A binder that settles on the face of a β-sheet has to cover exposed hydrocarbon while finding partners for the polar and charged groups that lie among it. The site considered here, on a ubiquitin-like domain-containing protein from Salmoninae, posed this problem: its strands displayed valine, isoleucine and leucine alongside a histidine, and the adjoining loops added threonine, tyrosine and lysine. The binder was a nanobody (VHH). Every structure and every effect on binding described here came from computation, and none from experiment.

The target sequence was: LGNIKISIVNGLRGEIMEIDVGHSEEEMNNTTVLQLKQKISQRLPGWDIDTLTMKYTYKTLEDSRLLSCYGIQDKSLIHLVLDKYRK

The starting nanobody was: QVQLQESGGGLEQPGGSLRLSCATSGVIDRILESGWYRQAPGKQRELVATFASTGITNYADFVEGRFTISRDNAKNTVYLQMNGLRPEDTAVYYCHAFVELRASGPLKLYWGQGTQVTVSS

The predicted pose of the binder on its target:
Amino acid sequence: LGNIKISIVNGLRGEIMEIDVGHSEEEMNNTTVLQLKQKISQRLPGWDIDTLTMKYTYKTLEDSRLLSCYGIQDKSLIHLVLDKYRK
Amino acid sequence: QVQLQESGGGLEQPGGSLRLSCATSGVIDRILESGWYRQAPGKQRELVATFASTGITNYADFVEGRFTISRDNAKNTVYLQMNGLRPEDTAVYYCHAFVELRASGPLKLYWGQGTQVTVSS
């Protein structure tokens, strides 16, 4: 069984990274947006998780929602942006 | 090698229109997503619009219905039609393409060099 991976574009730097979100669709479908942000922050030292906003398709992703609520799947591309309203 | 070439930027008056183009060339299997970011002087780069291979589009809130992203699959070219331009739309606009280089092959993100859009005050 291969890992389920999603691609993250860091919109500030134009860089892409892959994040493993599980070994099965079930594991990925039980992963929250916050859990994904936590995985991303481990790869981006110095970034405050609370300032990151993720966008997929037409929606801003809410921390408490499951990835599956947005139709995110293997090979999905998610855009990281800073919250335009941060202090 | 995959290359993205933007064109269509320039100087415009408030309320005016511009159409940006981004042609993708090189050996690729398919483009999974195309889109546009912009960066104004002294500001961070921000997402403007995306066009997924499924046909689904996404726009930043600040677009407010003024811009339309579209794609010509035969030319591997994505467009951003910009209407109702405002001085705050002044920025360098960068296109990107998220591509699959070959079937079951690597996924890569490519960027254009940017095209300047200037809206006079």

Residues are numbered sequentially along each chain, without an antibody numbering scheme. In the starting model, the binder's CDR3 loop lay across the target's Val9, Ile16 and Leu77 and reached Lys75, while CDR2 met the loop bearing Thr57 and Tyr58. Residues from CDR1 and the framework gathered around the target's His79. Each variant was made from the best design so far and compared with it.

The first variant combined E33L with N58W and was predicted to bind worse than the start. The binder's Glu33, in CDR1, had hydrogen-bonded to the target's His79, and its Asn58, in CDR2, had bonded to the backbone of the target's Thr57 while resting against Thr57 and Tyr58. Leucine cannot replace the first bond, and tryptophan needs far more room than asparagine. Either could have been responsible, as the variant could not be placed reliably on the target.

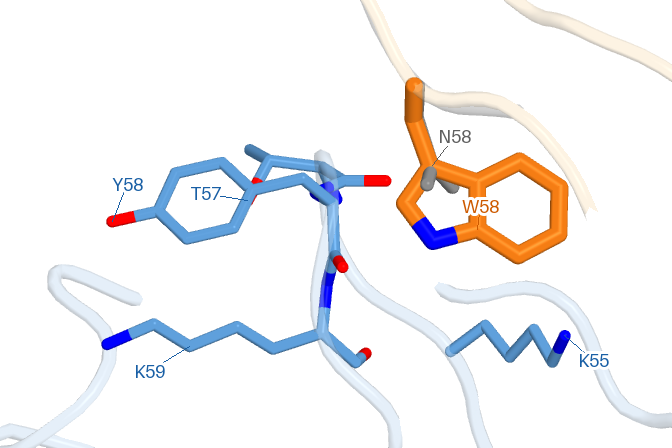
N58W, laid onto the earlier design's pose near target Lys55, Thr57, Tyr58 and Lys59, with the old side chain gray, the new one orange and target residues blue. These views use one predicted model apiece and draw its polar contacts as dashes; some don't hold up in repeat predictions, and the text doesn't count them.

F98M, in CDR3, ranked worse. The phenylalanine ring had covered the target's Ser7, Ile16 and Leu77, and no dependable arrangement emerged with methionine. Since both residues are hydrophobic, the result suggested that this patch favored the breadth and rigidity of a ring over a slender, flexible chain.

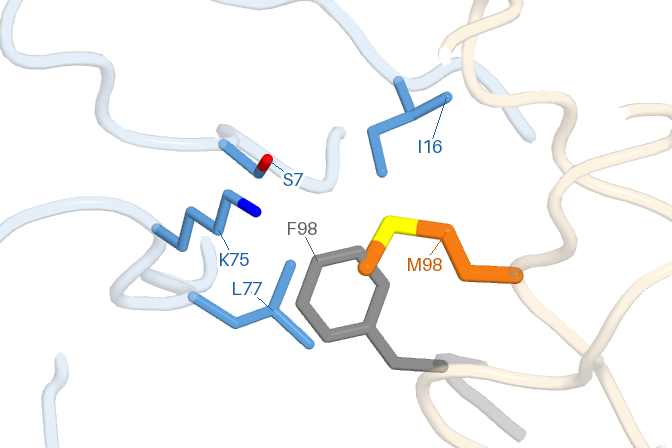
F98M with target Ser7, Ile16, Lys75 and Leu77.

With N58G, in CDR2, the modelled interaction became much stronger. Glycine gave up the asparagine's hydrogen bond to the target's Thr57 backbone and only grazed Thr57 and Tyr58, but the binder's Ile56 now packed against Thr57. Removing the side chain, or freeing the backbone, may have let CDR2 settle in a way that outweighed a hydrogen bond that water could equally supply. This variant became the best design so far.

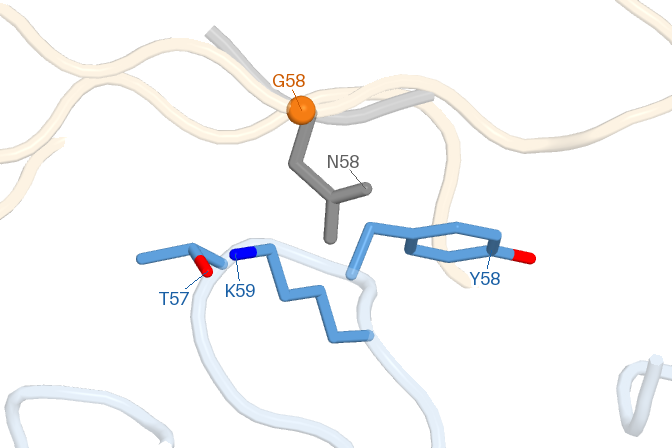
N58G beside target Thr57, Tyr58 and Lys59.

The predicted effect of R30M together with E100W was strongly negative. Both binder positions had faced the target's Lys75: Arg30, in CDR1, brought a like charge close to it, whereas Glu100, in CDR3, formed a salt bridge with it. The variant removed both charges and gave no trustworthy complex. Loss of the salt bridge was a plausible cause, although the pair could not establish this.

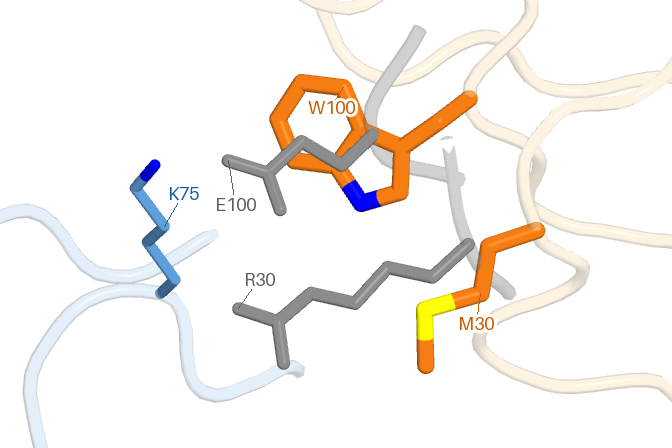
E100W and R30M with target Lys75.

Pairing R30E with L109A gave a design that ranked far worse, with an uncertain position on the target. Glutamate should have relieved any repulsion from the target's Lys75, but alanine removed most of a CDR3 side chain that had lain against the target's Val9 and Ile16. Uncovering those residues could have been costly, though the charge reversal might also have contributed.

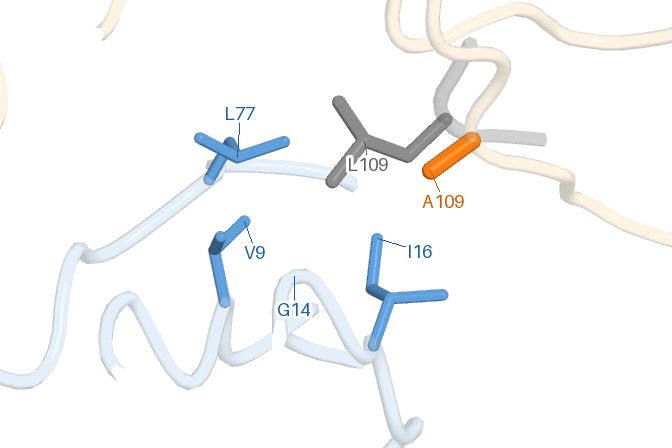
L109A with target Val9, Gly14, Ile16 and Leu77.

G58D with P106K was predicted to be strongly deleterious. Aspartate put a charged side chain where glycine had just brushed the target's Thr57 and Tyr58. The binder's Pro106 had made no consistent contact, but proline restricts the backbone and may have helped to shape CDR3. Without a reliable model of the variant, these explanations could not be separated.

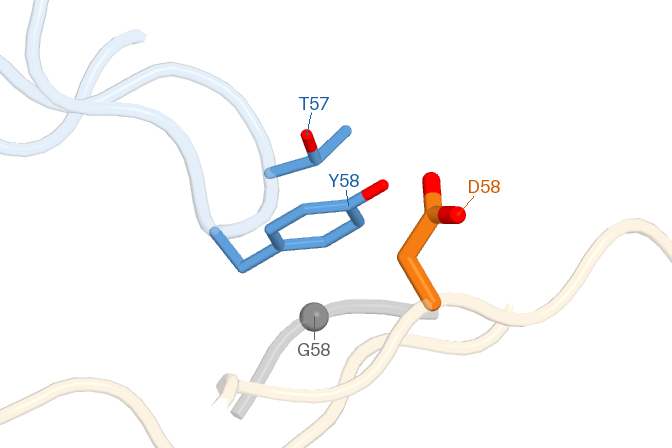
G58D beside target Thr57 and Tyr58.

T54N, in CDR2, was predicted to be neutral. Neither threonine nor asparagine engaged the target steadily, so the exchange of one small polar residue for another presumably mattered little. The change was not retained.

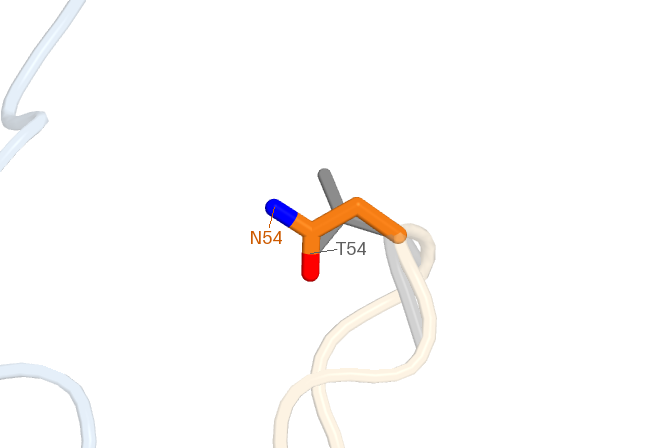
T54N, with no target residue near enough to be drawn.

The variant carrying E33I and L107E was predicted to bind far worse. Isoleucine could not keep the hydrogen bond from the binder's Glu33 to the target's His79, and glutamate replaced a CDR3 leucine that had leaned on the target's Lys75. An acid beside lysine might seem attractive, but much of a lysine side chain is hydrocarbon, which leucine suits. The binding geometry was too uncertain to show whether any new ion pair formed.

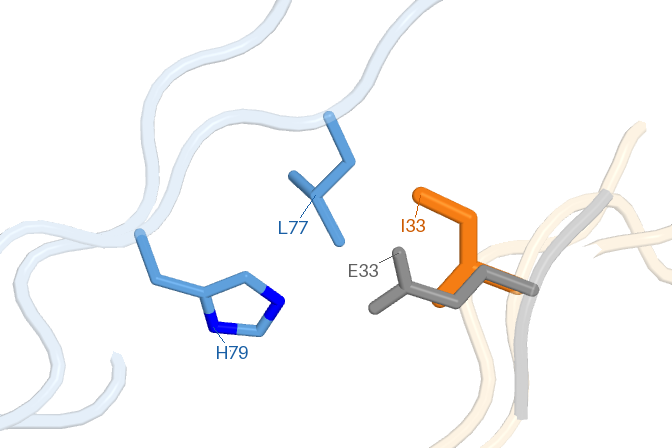
E33I, laid onto the earlier design's pose, with target Leu77 and His79.

Changing two CDR3 residues, E100T and L107I, made the modelled interaction much weaker and left its geometry unresolved. Both original residues had contacted the target's Lys75. Threonine is uncharged and could not preserve the salt bridge, while isoleucine branches closer to the backbone than leucine and may have fitted the lysine less well.

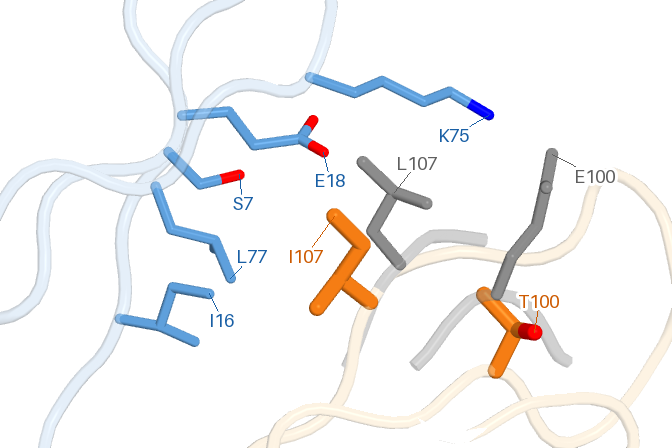
L107I and E100T with target Ser7, Ile16, Glu18, Lys75 and Leu77.

L109F ranked worse. Phenylalanine kept the leucine's contacts with the target's Val9 and Ile16 and also reached Leu77, but the binder's framework residue Trp111 lost its hydrogen bond to the backbone of the target's Gly14. The larger ring appeared to gain packing at the expense of a neighbor, showing why a change has to be judged beyond its own contacts.

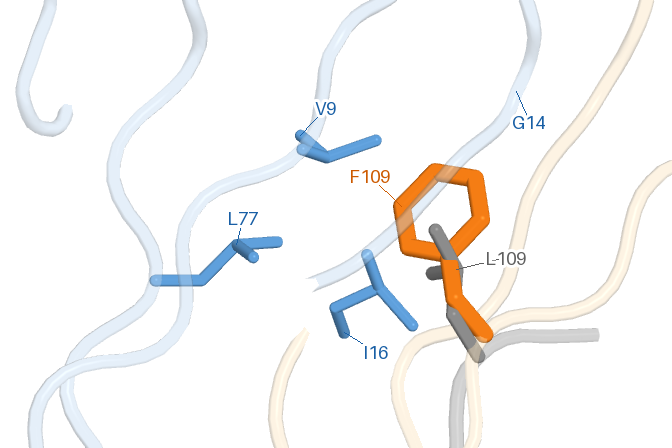
L109F with target Val9, Gly14, Ile16 and Leu77.

On its own, R30E had a negative predicted effect. The like-charge approach to the target's Lys75 disappeared, but glutamate found no lasting partner on the target. The contacts did not explain the decline, and the binder kept Arg30.

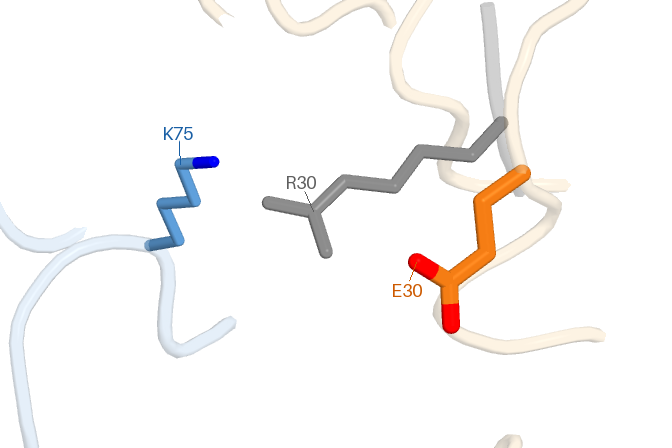
R30E with target Lys75.

E33R combined with Y59W was predicted to bind far worse, and no well-defined complex resulted. Arginine placed a long, positive side chain where glutamate had hydrogen-bonded to the target's His79. Tryptophan enlarged a CDR2 residue that had made only glancing contact with the target's Tyr58. A disrupted histidine contact, added bulk or both could have accounted for the loss.

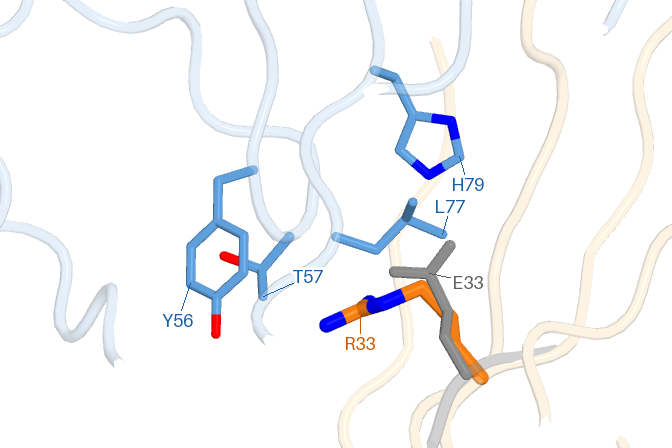
E33R with target Tyr56, Thr57, Leu77 and His79.

Together, L107E and L109S were predicted to be highly deleterious. The two CDR3 leucines had covered the target's Lys75 and its Val9 and Ile16, respectively, and the variant had no clear placement. Polar replacements would be expected to shield these hydrocarbon surfaces poorly, although the share owed to each change remained unknown.

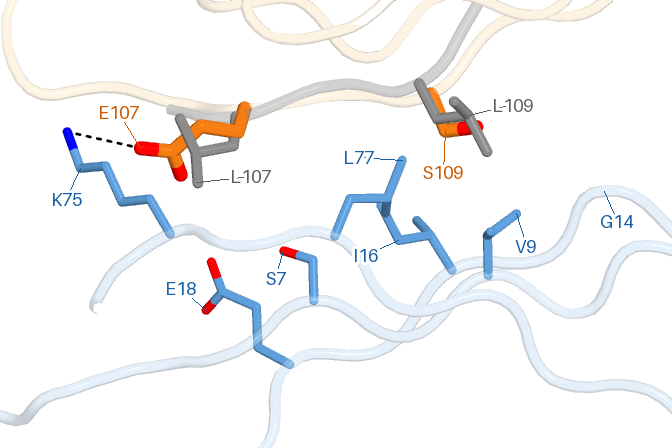
L109S and L107E with target residues including Val9, Ile16, Lys75 and Leu77.

The single change E100Y ranked far worse and yielded no convincing bound arrangement. Tyrosine can form hydrogen bonds and can lie against a lysine, but it lacks the charge that had paired the binder's Glu100 with the target's Lys75. This variant isolated position 100 and supported the inference that the salt bridge mattered, in agreement with the earlier pairs containing tryptophan or threonine there.

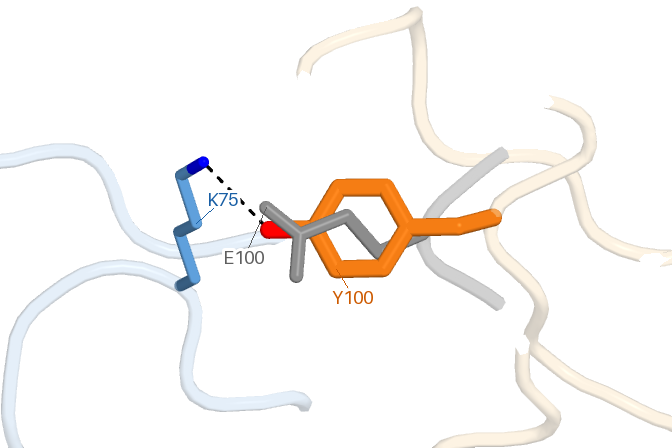
E100Y with target Lys75.

D29S, in CDR1, left the modelled interaction about as strong as before. Neither residue held a steady contact with the target. Elsewhere, the binder's framework residue Leu47 gained packing against the target's Val81, without evident benefit, and the best design so far stayed as it was.

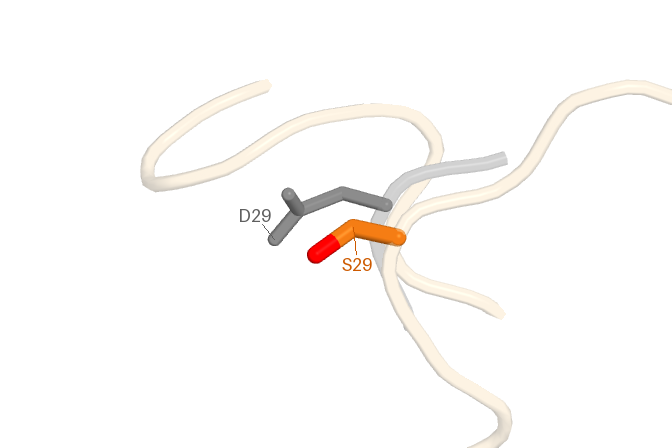
D29S, with no target residue near enough to be drawn.

When D29S was combined with A52L, the variant was predicted to bind better. The binder's Ser29 again made no regular contact, but in CDR2 Leu52 packed against the target's Thr57, which alanine had not steadily reached. Because D29S alone had been neutral, the gain most likely came from the leucine, whose longer side chain could cover the nonpolar part of the threonine. Both changes were carried forward alongside N58G.

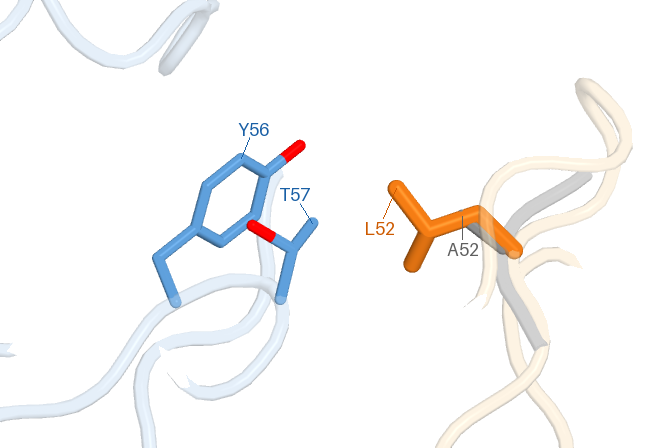
A52L beside target Tyr56 and Thr57.

With E33N and T50R, the modelled interaction became much weaker. Asparagine is shorter than glutamate and uncharged, so it may not have maintained the hydrogen bond to the target's His79. In CDR2, arginine added length and positive charge where a small threonine had only skimmed the target's Thr57 and His79. The variant could not be positioned with any certainty, and either change might have caused the loss.

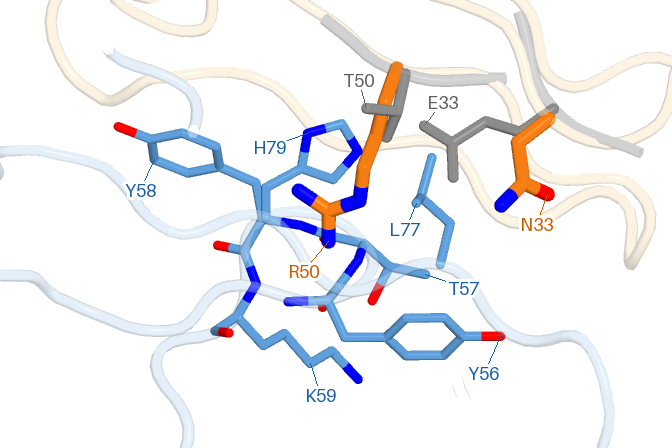
T50R and E33N, laid onto the earlier design's pose, with target residues including Thr57, Tyr58, Leu77 and His79.

L52F with G58S ranked far worse than the best design so far. Phenylalanine still lay against the target's Thr57, and serine restored the backbone hydrogen bond and the packing with Thr57 and Tyr58 that asparagine had once provided. The binder's Ile56, however, lost its contact with Thr57. This mirrored N58G and suggested that a side chain at position 58 competed with Ile56 packing, although the bulkier Phe52 could also have been responsible.

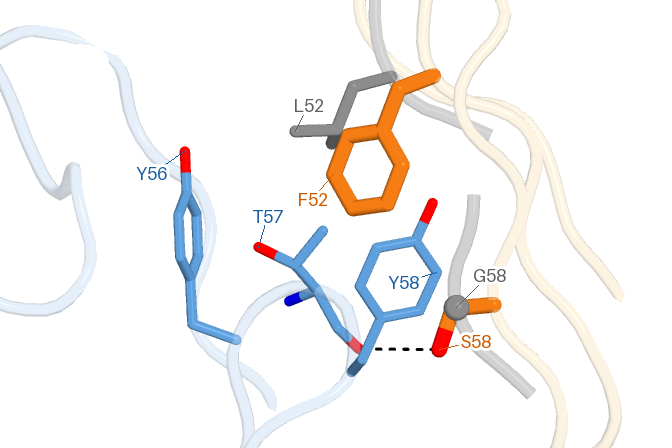
L52F and G58S beside target Tyr56, Thr57 and Tyr58.

The best design overall carried D29S, A52L and N58G. It ranked far better than the start, and its interface was predicted with moderate confidence.

Its sequence was: QVQLQESGGGLEQPGGSLRLSCATSGVISRILESGWYRQAPGKQRELVATFLSTGITGYADFVEGRFTISRDNAKNTVYLQMNGLRPEDTAVYYCHAFVELRASGPLKLYWGQGTQVTVSS

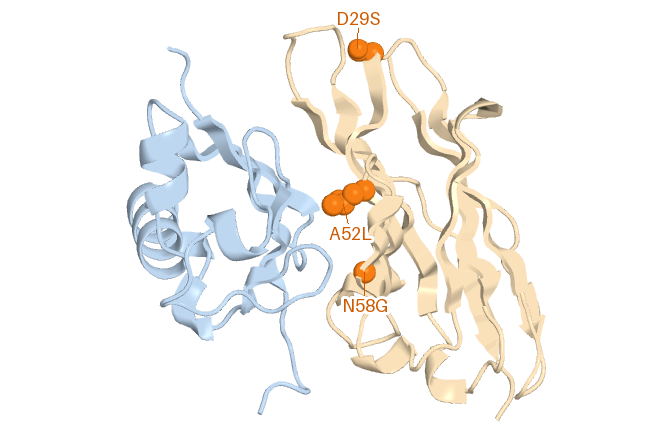
The whole final complex, with the target pale blue, the binder pale orange and the side chains that differ from the start as orange spheres.

Taken together, the predictions favored a binder that covered the target's Val9, Ile16 and Leu77 with well-fitted hydrophobic side chains: an aromatic ring at position 98 and leucine at 109, with Trp111 left free to bond to the target's Gly14 backbone. At the target's Lys75, they favored a salt bridge from Glu100. The binder's Leu107 against that lysine and Glu33 against the target's His79 also appeared worth keeping, although both were changed only in pairs. Around the target's Thr57, the preferred arrangement was glycine at binder position 58, with Leu52 and Ile56 supplying nonpolar packing. The predictions argued against removing the charge at 100, reversing it at 30, shrinking or enlarging Leu109, and returning a side chain to position 58, even one that offered a hydrogen bond.